Fitting a nanobody to a WYL domain-containing protein

The site on this WYL domain-containing protein posed a problem of mixed chemistry. Its strands carried hydrophobic side chains, with charged residues and polar backbone groups close by. A binder had to cover the oily surface while leaving those polar groups either in water or paired with new partners. Every structure and outcome here was predicted, and none rests on a binding measurement.

Target sequence: MNYLLKQSLQQQIPIEMIYMKKNGECTKRKIIVQRQTDQLIQAYCLSKKTMRTFRKDCILALAPIKLTRSSAHAVS

Starting nanobody: QVQLVESGGGLVQPGGSLRLSCAASGFTLSDFLMIWVRQAPGKGPEWIAYIRSNRRKIRDDSTKGRFTISRDNAKNTLYLQMTSLKPEDTALYYCARLDLSYNIKMYRGPGTQVTVSS

Residues are numbered sequentially along each chain, not by an antibody scheme, and belong to the nanobody unless marked as the target's. All three binding loops, the CDRs, took part at the start. In CDR1, L33 lay on target L60 and I35 on target M20, while Y50 in CDR2 touched both. CDR3 reached the target's I18, L60 and the strand from C26 to K28. The framework also contributed, notably through W47 against target M20, K22 and C58.

Step 1 tried L98Y+I104F in CDR3, where L98 rested on target C26 and I104 on target C26, T27 and K28. The pair was computed to be unfavorable, so the starting design remained the current lead. No reliable pose emerged. Two aromatic rings may have been too bulky for the space along this strand.

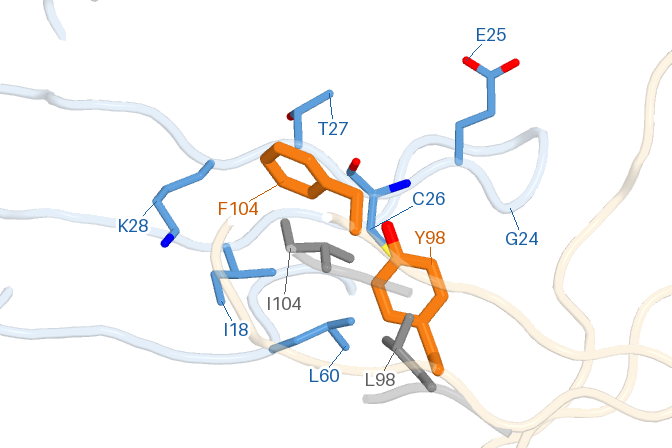
L98Y+I104F on the earlier pose near target C26, T27 and K28, with old side chains gray, new ones orange and target residues blue. Dashes in these pictures mark polar contacts in a single prediction; the text counts only contacts that most of the models share.

Step 2 made the swaps I58K+Y102N. I58 in CDR2 grazed target D57, and Y102 in CDR3 had a backbone hydrogen bond to target K28. The change was computed to be unfavorable. A lysine near an aspartate can form a salt bridge, but this variant could not be placed with confidence, leaving the cause unexplained.

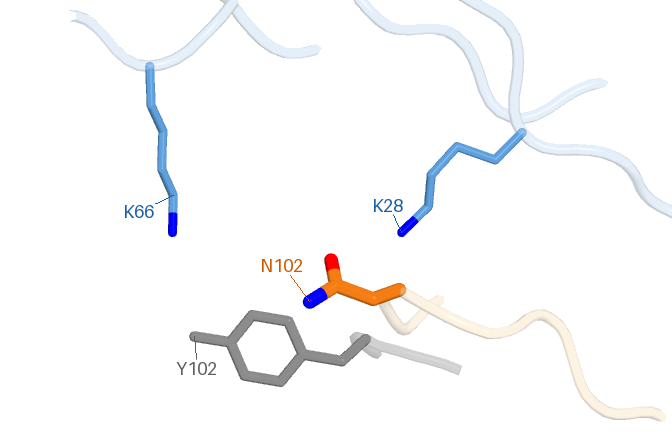
Y102N laid onto the earlier pose, with target K28 and K66.

Step 3 introduced K57R+R59N in CDR2. K57 had no lasting contact, and R59 only brushed target D57. Computed to be favorable, this variant became the current lead. Neither new residue held the target steadily, but R52 gained a hydrogen bond to the backbone of target I59 and settled against target L60. The benefit may therefore have come indirectly, through the way the loop sat.

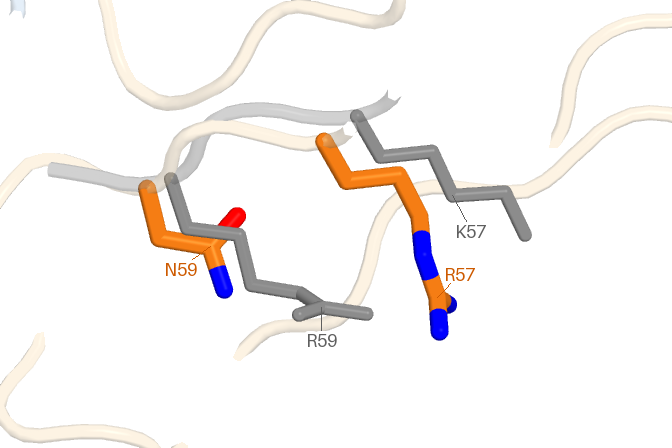
K57R+R59N, with no target residue near enough to be drawn.

Step 4 combined L29V+R52L+I104V+K105R. In the current lead, R52 hydrogen-bonded to the backbone of target I59 and L60, I104 touched target I18, C26 and T27, and the other two had no steady partners. The set was computed to be strongly unfavorable, and it gave no dependable pose. Leucine cannot replace arginine's side-chain hydrogen bonds, which was one possible cause among four simultaneous changes.

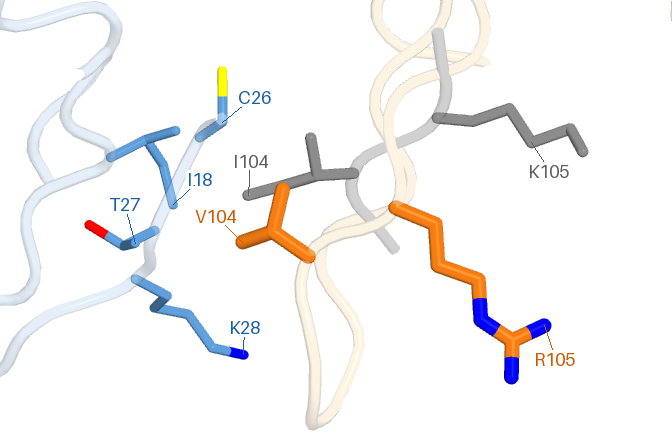
I104V+K105R with target I18, C26, T27 and K28.

In step 5, Y50F+R52L altered two CDR2 residues that leaned on target L60. Y50 also touched target M20 and bonded to the backbone of target D57, alongside the bonds from R52. The computed effect was highly unfavorable, with no trustworthy placement. Both swaps removed hydrogen-bond donors, suggesting that this stretch of target backbone needed polar partners.

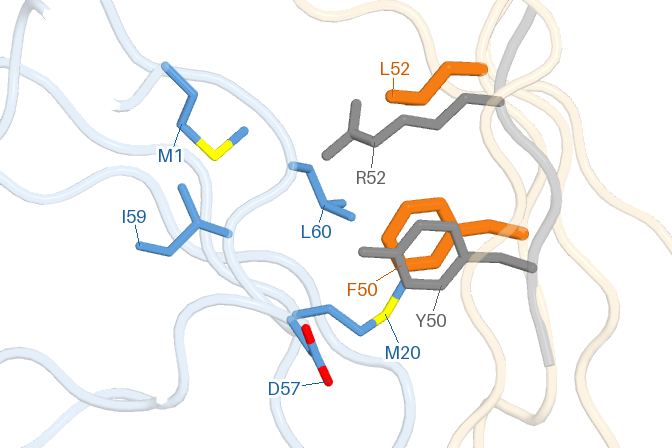
Y50F+R52L among target M20, D57, I59 and L60.

Step 6 paired R56I+I104V. R56 in CDR2 had no regular contact, while I104 lay on target I18, C26 and T27. This was computed to be favorable, and both swaps were carried forward. I56 still had no steady partner, V104 covered target C26, T27 and K28, and the nanobody shifted. I35 now met target L60, V37 met target M20, and P45 met target K22. In exchange, L33 left target L60, and target K22 lost its salt bridge to E46 and backbone bond to W47. The smaller valine may have allowed a better seating, though its effect was not isolated.

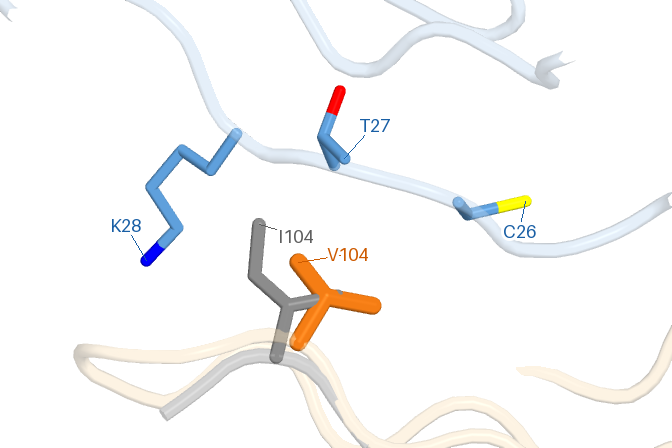
I104V beside target C26, T27 and K28, with the old binder laid onto the new pose.

Step 7 tested S101G+Y102R in CDR3. S101 made a backbone hydrogen bond to target K28, which Y102 scarcely reached. The pair was computed to be about neutral and was not kept. G101 preserved the bond, and R102 found no stable partner. A bond made through the backbone evidently did not require serine's side chain.

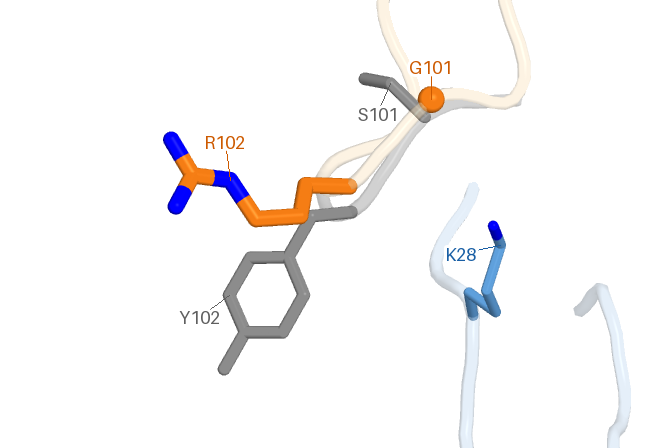
S101G+Y102R next to target K28.

Step 8 brought R57M+L100F+S101W+V104H. R57 had no steady contact, L100 sat on target I18, both L100 and S101 had backbone bonds to target K28, and V104 lay along the same target strand. Together the swaps were computed to be very unfavorable. No convincing pose was found, perhaps because three ring-bearing side chains crowded a closely fitted CDR3.

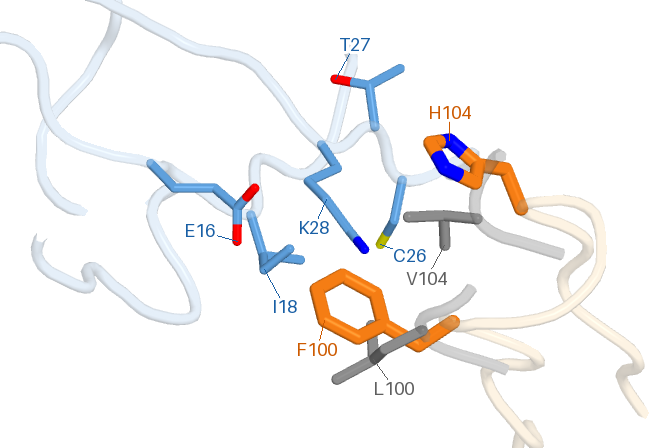
L100F+V104H on the earlier pose, near target I18, C26, T27 and K28.

Step 9 was I35W+R57S, replacing an isoleucine that rested on target L60 and an arginine with no settled partner. It was computed to be sharply unfavorable, and the binding geometry became uncertain. Tryptophan is hydrophobic but much larger than isoleucine, and it may have held the two surfaces apart, although R57S could also have contributed.

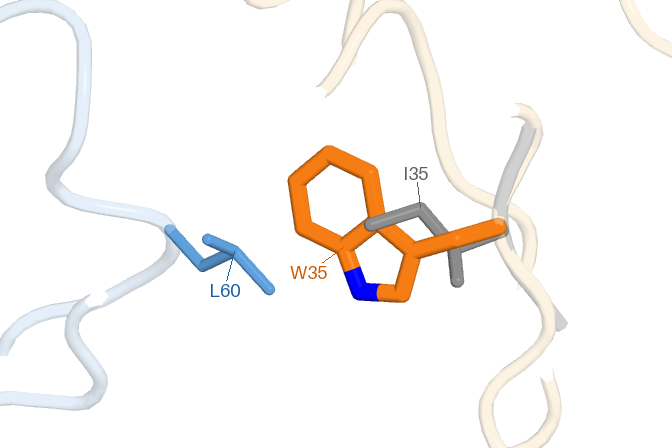
I35W laid onto the earlier pose beside target L60.

Step 10 applied I35Y+L98F+L100I+S101E. I35, L98 and L100 contacted the target's L60, C26 and I18, respectively, and L100 and S101 had backbone bonds to target K28. The combination was computed to be strongly unfavorable and yielded no reliable pose. Crowding by the two rings was plausible, but could not be separated from the added charge or altered branching.

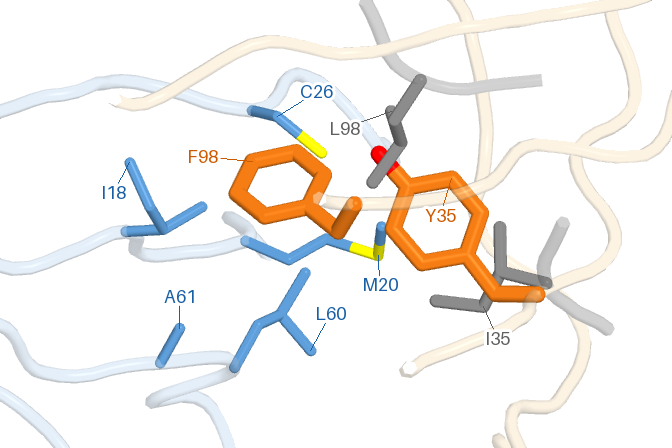
I35Y+L98F with target I18, M20, C26 and L60.

In step 11, L100E+M106N replaced the leucine on target I18 and a CDR3 methionine that skimmed the target's M20 and G24 to C26. The result was computed to be heavily unfavorable, with no clear placement. Both swaps put polar groups near hydrophobic surface, where they would probably have shed water without adequate compensation.

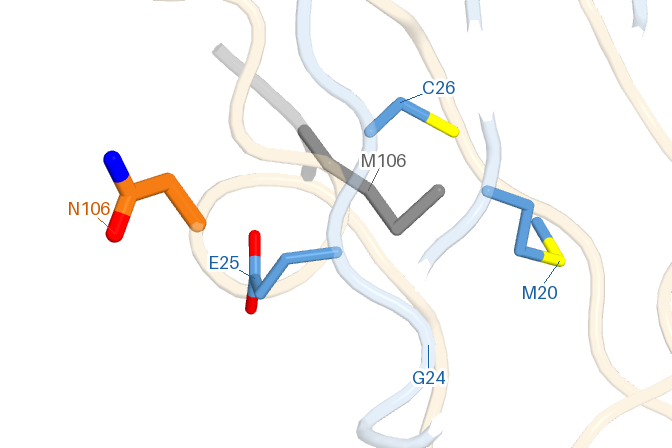
M106N on the earlier pose, near target M20, G24, E25 and C26.

Step 12 tried N59E+L100V. By now N59 hydrogen-bonded to the backbone of target D57, while L100 still covered target I18. This pair was computed to be very unfavorable, and its pose was unresolved. Glutamate may have been repelled by target D57, and the shorter valine may have reached target I18 poorly.

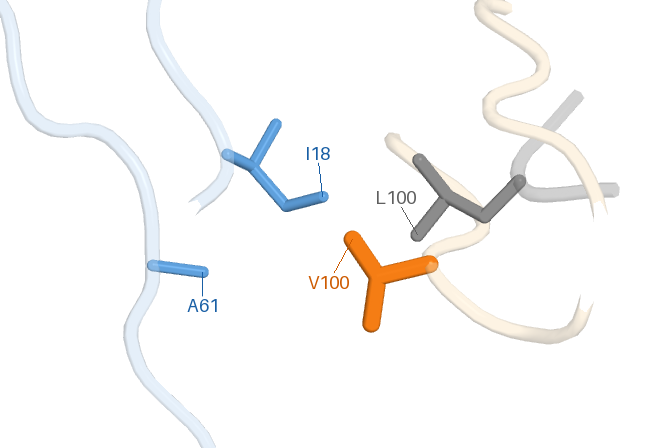
L100V beside target I18 and A61.

Step 13 made Y50I+L98V+V104F+M106N. Y50 lay against target L60 and bonded to its backbone, while L98, V104 and, faintly, M106 gathered around target C26. Computed to be markedly unfavorable, the variant had no dependable pose. Losing the tyrosine hydroxyl and reshaping the CDR3 surface were both possible causes.

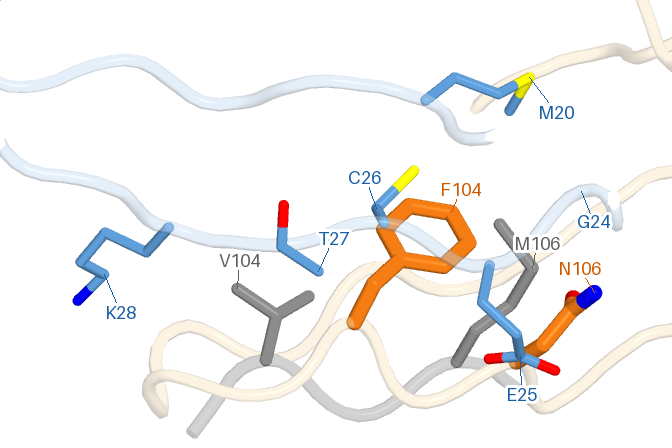
V104F+M106N on the earlier pose, with target M20 and G24 through K28.

Step 14 joined L98Y+S101G, at the residues that touched target C26 and bonded to target K28, respectively. The computed effect was strongly unfavorable. Yet Y98 still touched target C26 and added a hydrogen bond to the backbone of target G24, and G101 kept its bond. The nanobody shifted: I35 moved from target L60 to target M20, V37 lost target M20, P45 moved from target K22 to target N23, and D61 formed a salt bridge with target R55. The new polar contacts apparently did not repay the loss of packing gained in step 6.

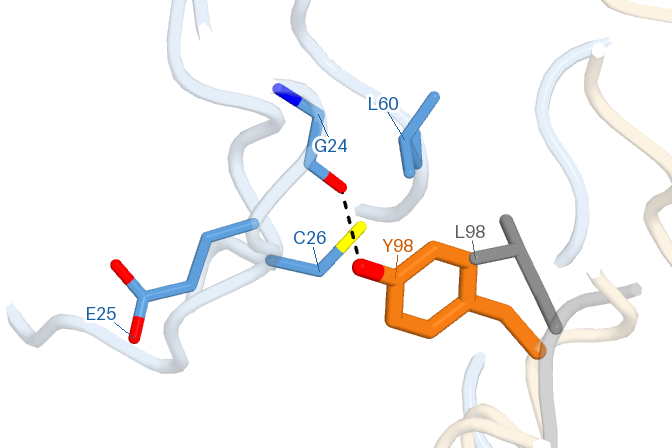
L98Y among target G24, E25, C26 and L60.

Step 15 combined I58M+L100I+S101G+Y102R. I58 had no steady contact, L100 lay on target I18, L100 and S101 had backbone bonds to target K28, and Y102 grazed that lysine. The set was computed to be favorable and became the current lead. I100 stayed on target I18 without the backbone bond, G101 retained its own, and P45 gained contact with target M20. M58 had no lasting partner, and R102 only brushed target K28. Since S101G+Y102R had been neutral, the gain probably involved I58M or L100I, perhaps through subtly altered packing.

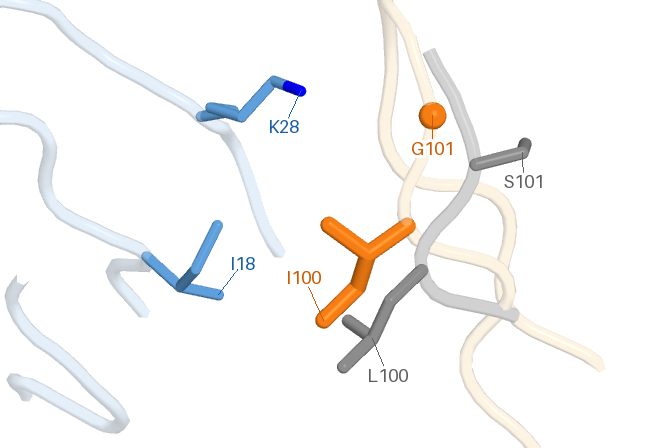
L100I+S101G with target I18 and K28.

Step 16 introduced N59I+I100L+G101P+R102K. N59 bonded to the backbone of target D57, I100 touched target I18, and G101 bonded to target K28, with R102 lightly alongside. These swaps were computed to be highly unfavorable, and no credible pose remained. Proline restricts the backbone and lacks an amide hydrogen, while isoleucine has no polar side-chain group, so either hydrogen bond may have suffered.

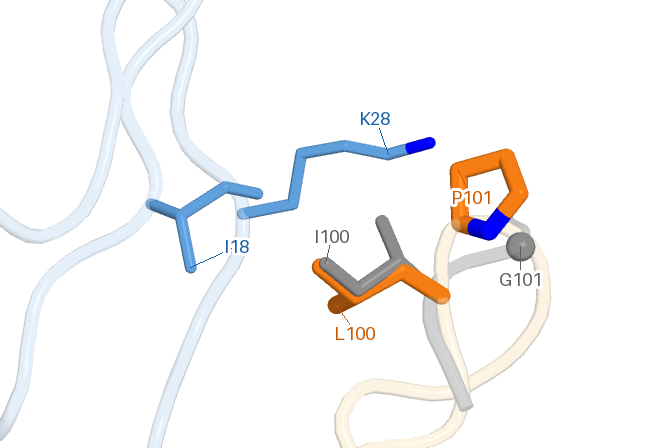
I100L+G101P laid onto the earlier pose, with target I18 and K28.

Step 17 tested F32Y+R52D+N59R+I100L. F32 in CDR1 had no steady contact, nor by this stage did R52, whereas N59 bonded to target D57 and I100 rested on target I18. The variant was computed to be strongly unfavorable. Y32 and D52 found no stable partners, and L100 kept target I18 and regained the backbone bond to target K28. R59 formed a salt bridge with target D57 but also approached the positive target R55. That repulsion may have counted against it, though the contacts did not fully explain so large a loss.

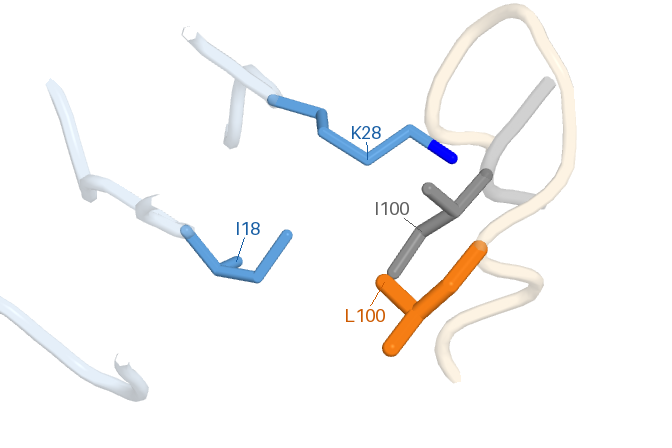
I100L beside target I18 and K28.

The best design was the one from step 15, carrying R56I+K57R+I58M+R59N+L100I+S101G+Y102R+I104V. It was computed to be far more favorable than the start, with moderate confidence in its predicted interface.

Final nanobody: QVQLVESGGGLVQPGGSLRLSCAASGFTLSDFLMIWVRQAPGKGPEWIAYIRSNRIRMNDDSTKGRFTISRDNAKNTLYLQMTSLKPEDTALYYCARLDIGRNVKMYRGPGTQVTVSS

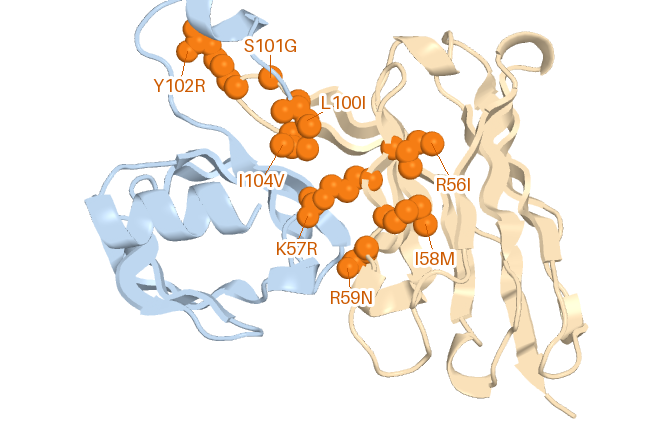
The final complex, with the target pale blue, the binder pale orange and side chains that differ from the start as orange spheres.

The predictions favored a hydrophobic center built partly from the framework, with V37, P45 and W47 on target M20, and I35, W47 and Y50 on target L60. Beside it, they favored neutral hydrogen-bonding residues, W47, Y50 and N59, against the backbone of target D57, I59 and L60. R57 added a contact with target M1. In CDR3 they favored compact aliphatic side chains: L98 on target C26, I100 on target I18, and V104 along target C26 to K28. Position 101 bonded to target K28 through its backbone, with either glycine or serine.

What to avoid is less certain, because every step changed several residues. The predictions went against variants with rings at binder positions 35, 98, 100 or 104, glutamate at 100, proline at 101, loss of the Y50 hydroxyl, or a charged or oily replacement for N59. Overall, they favored close hydrophobic fit and satisfied backbone groups over extra bulk or added salt bridges.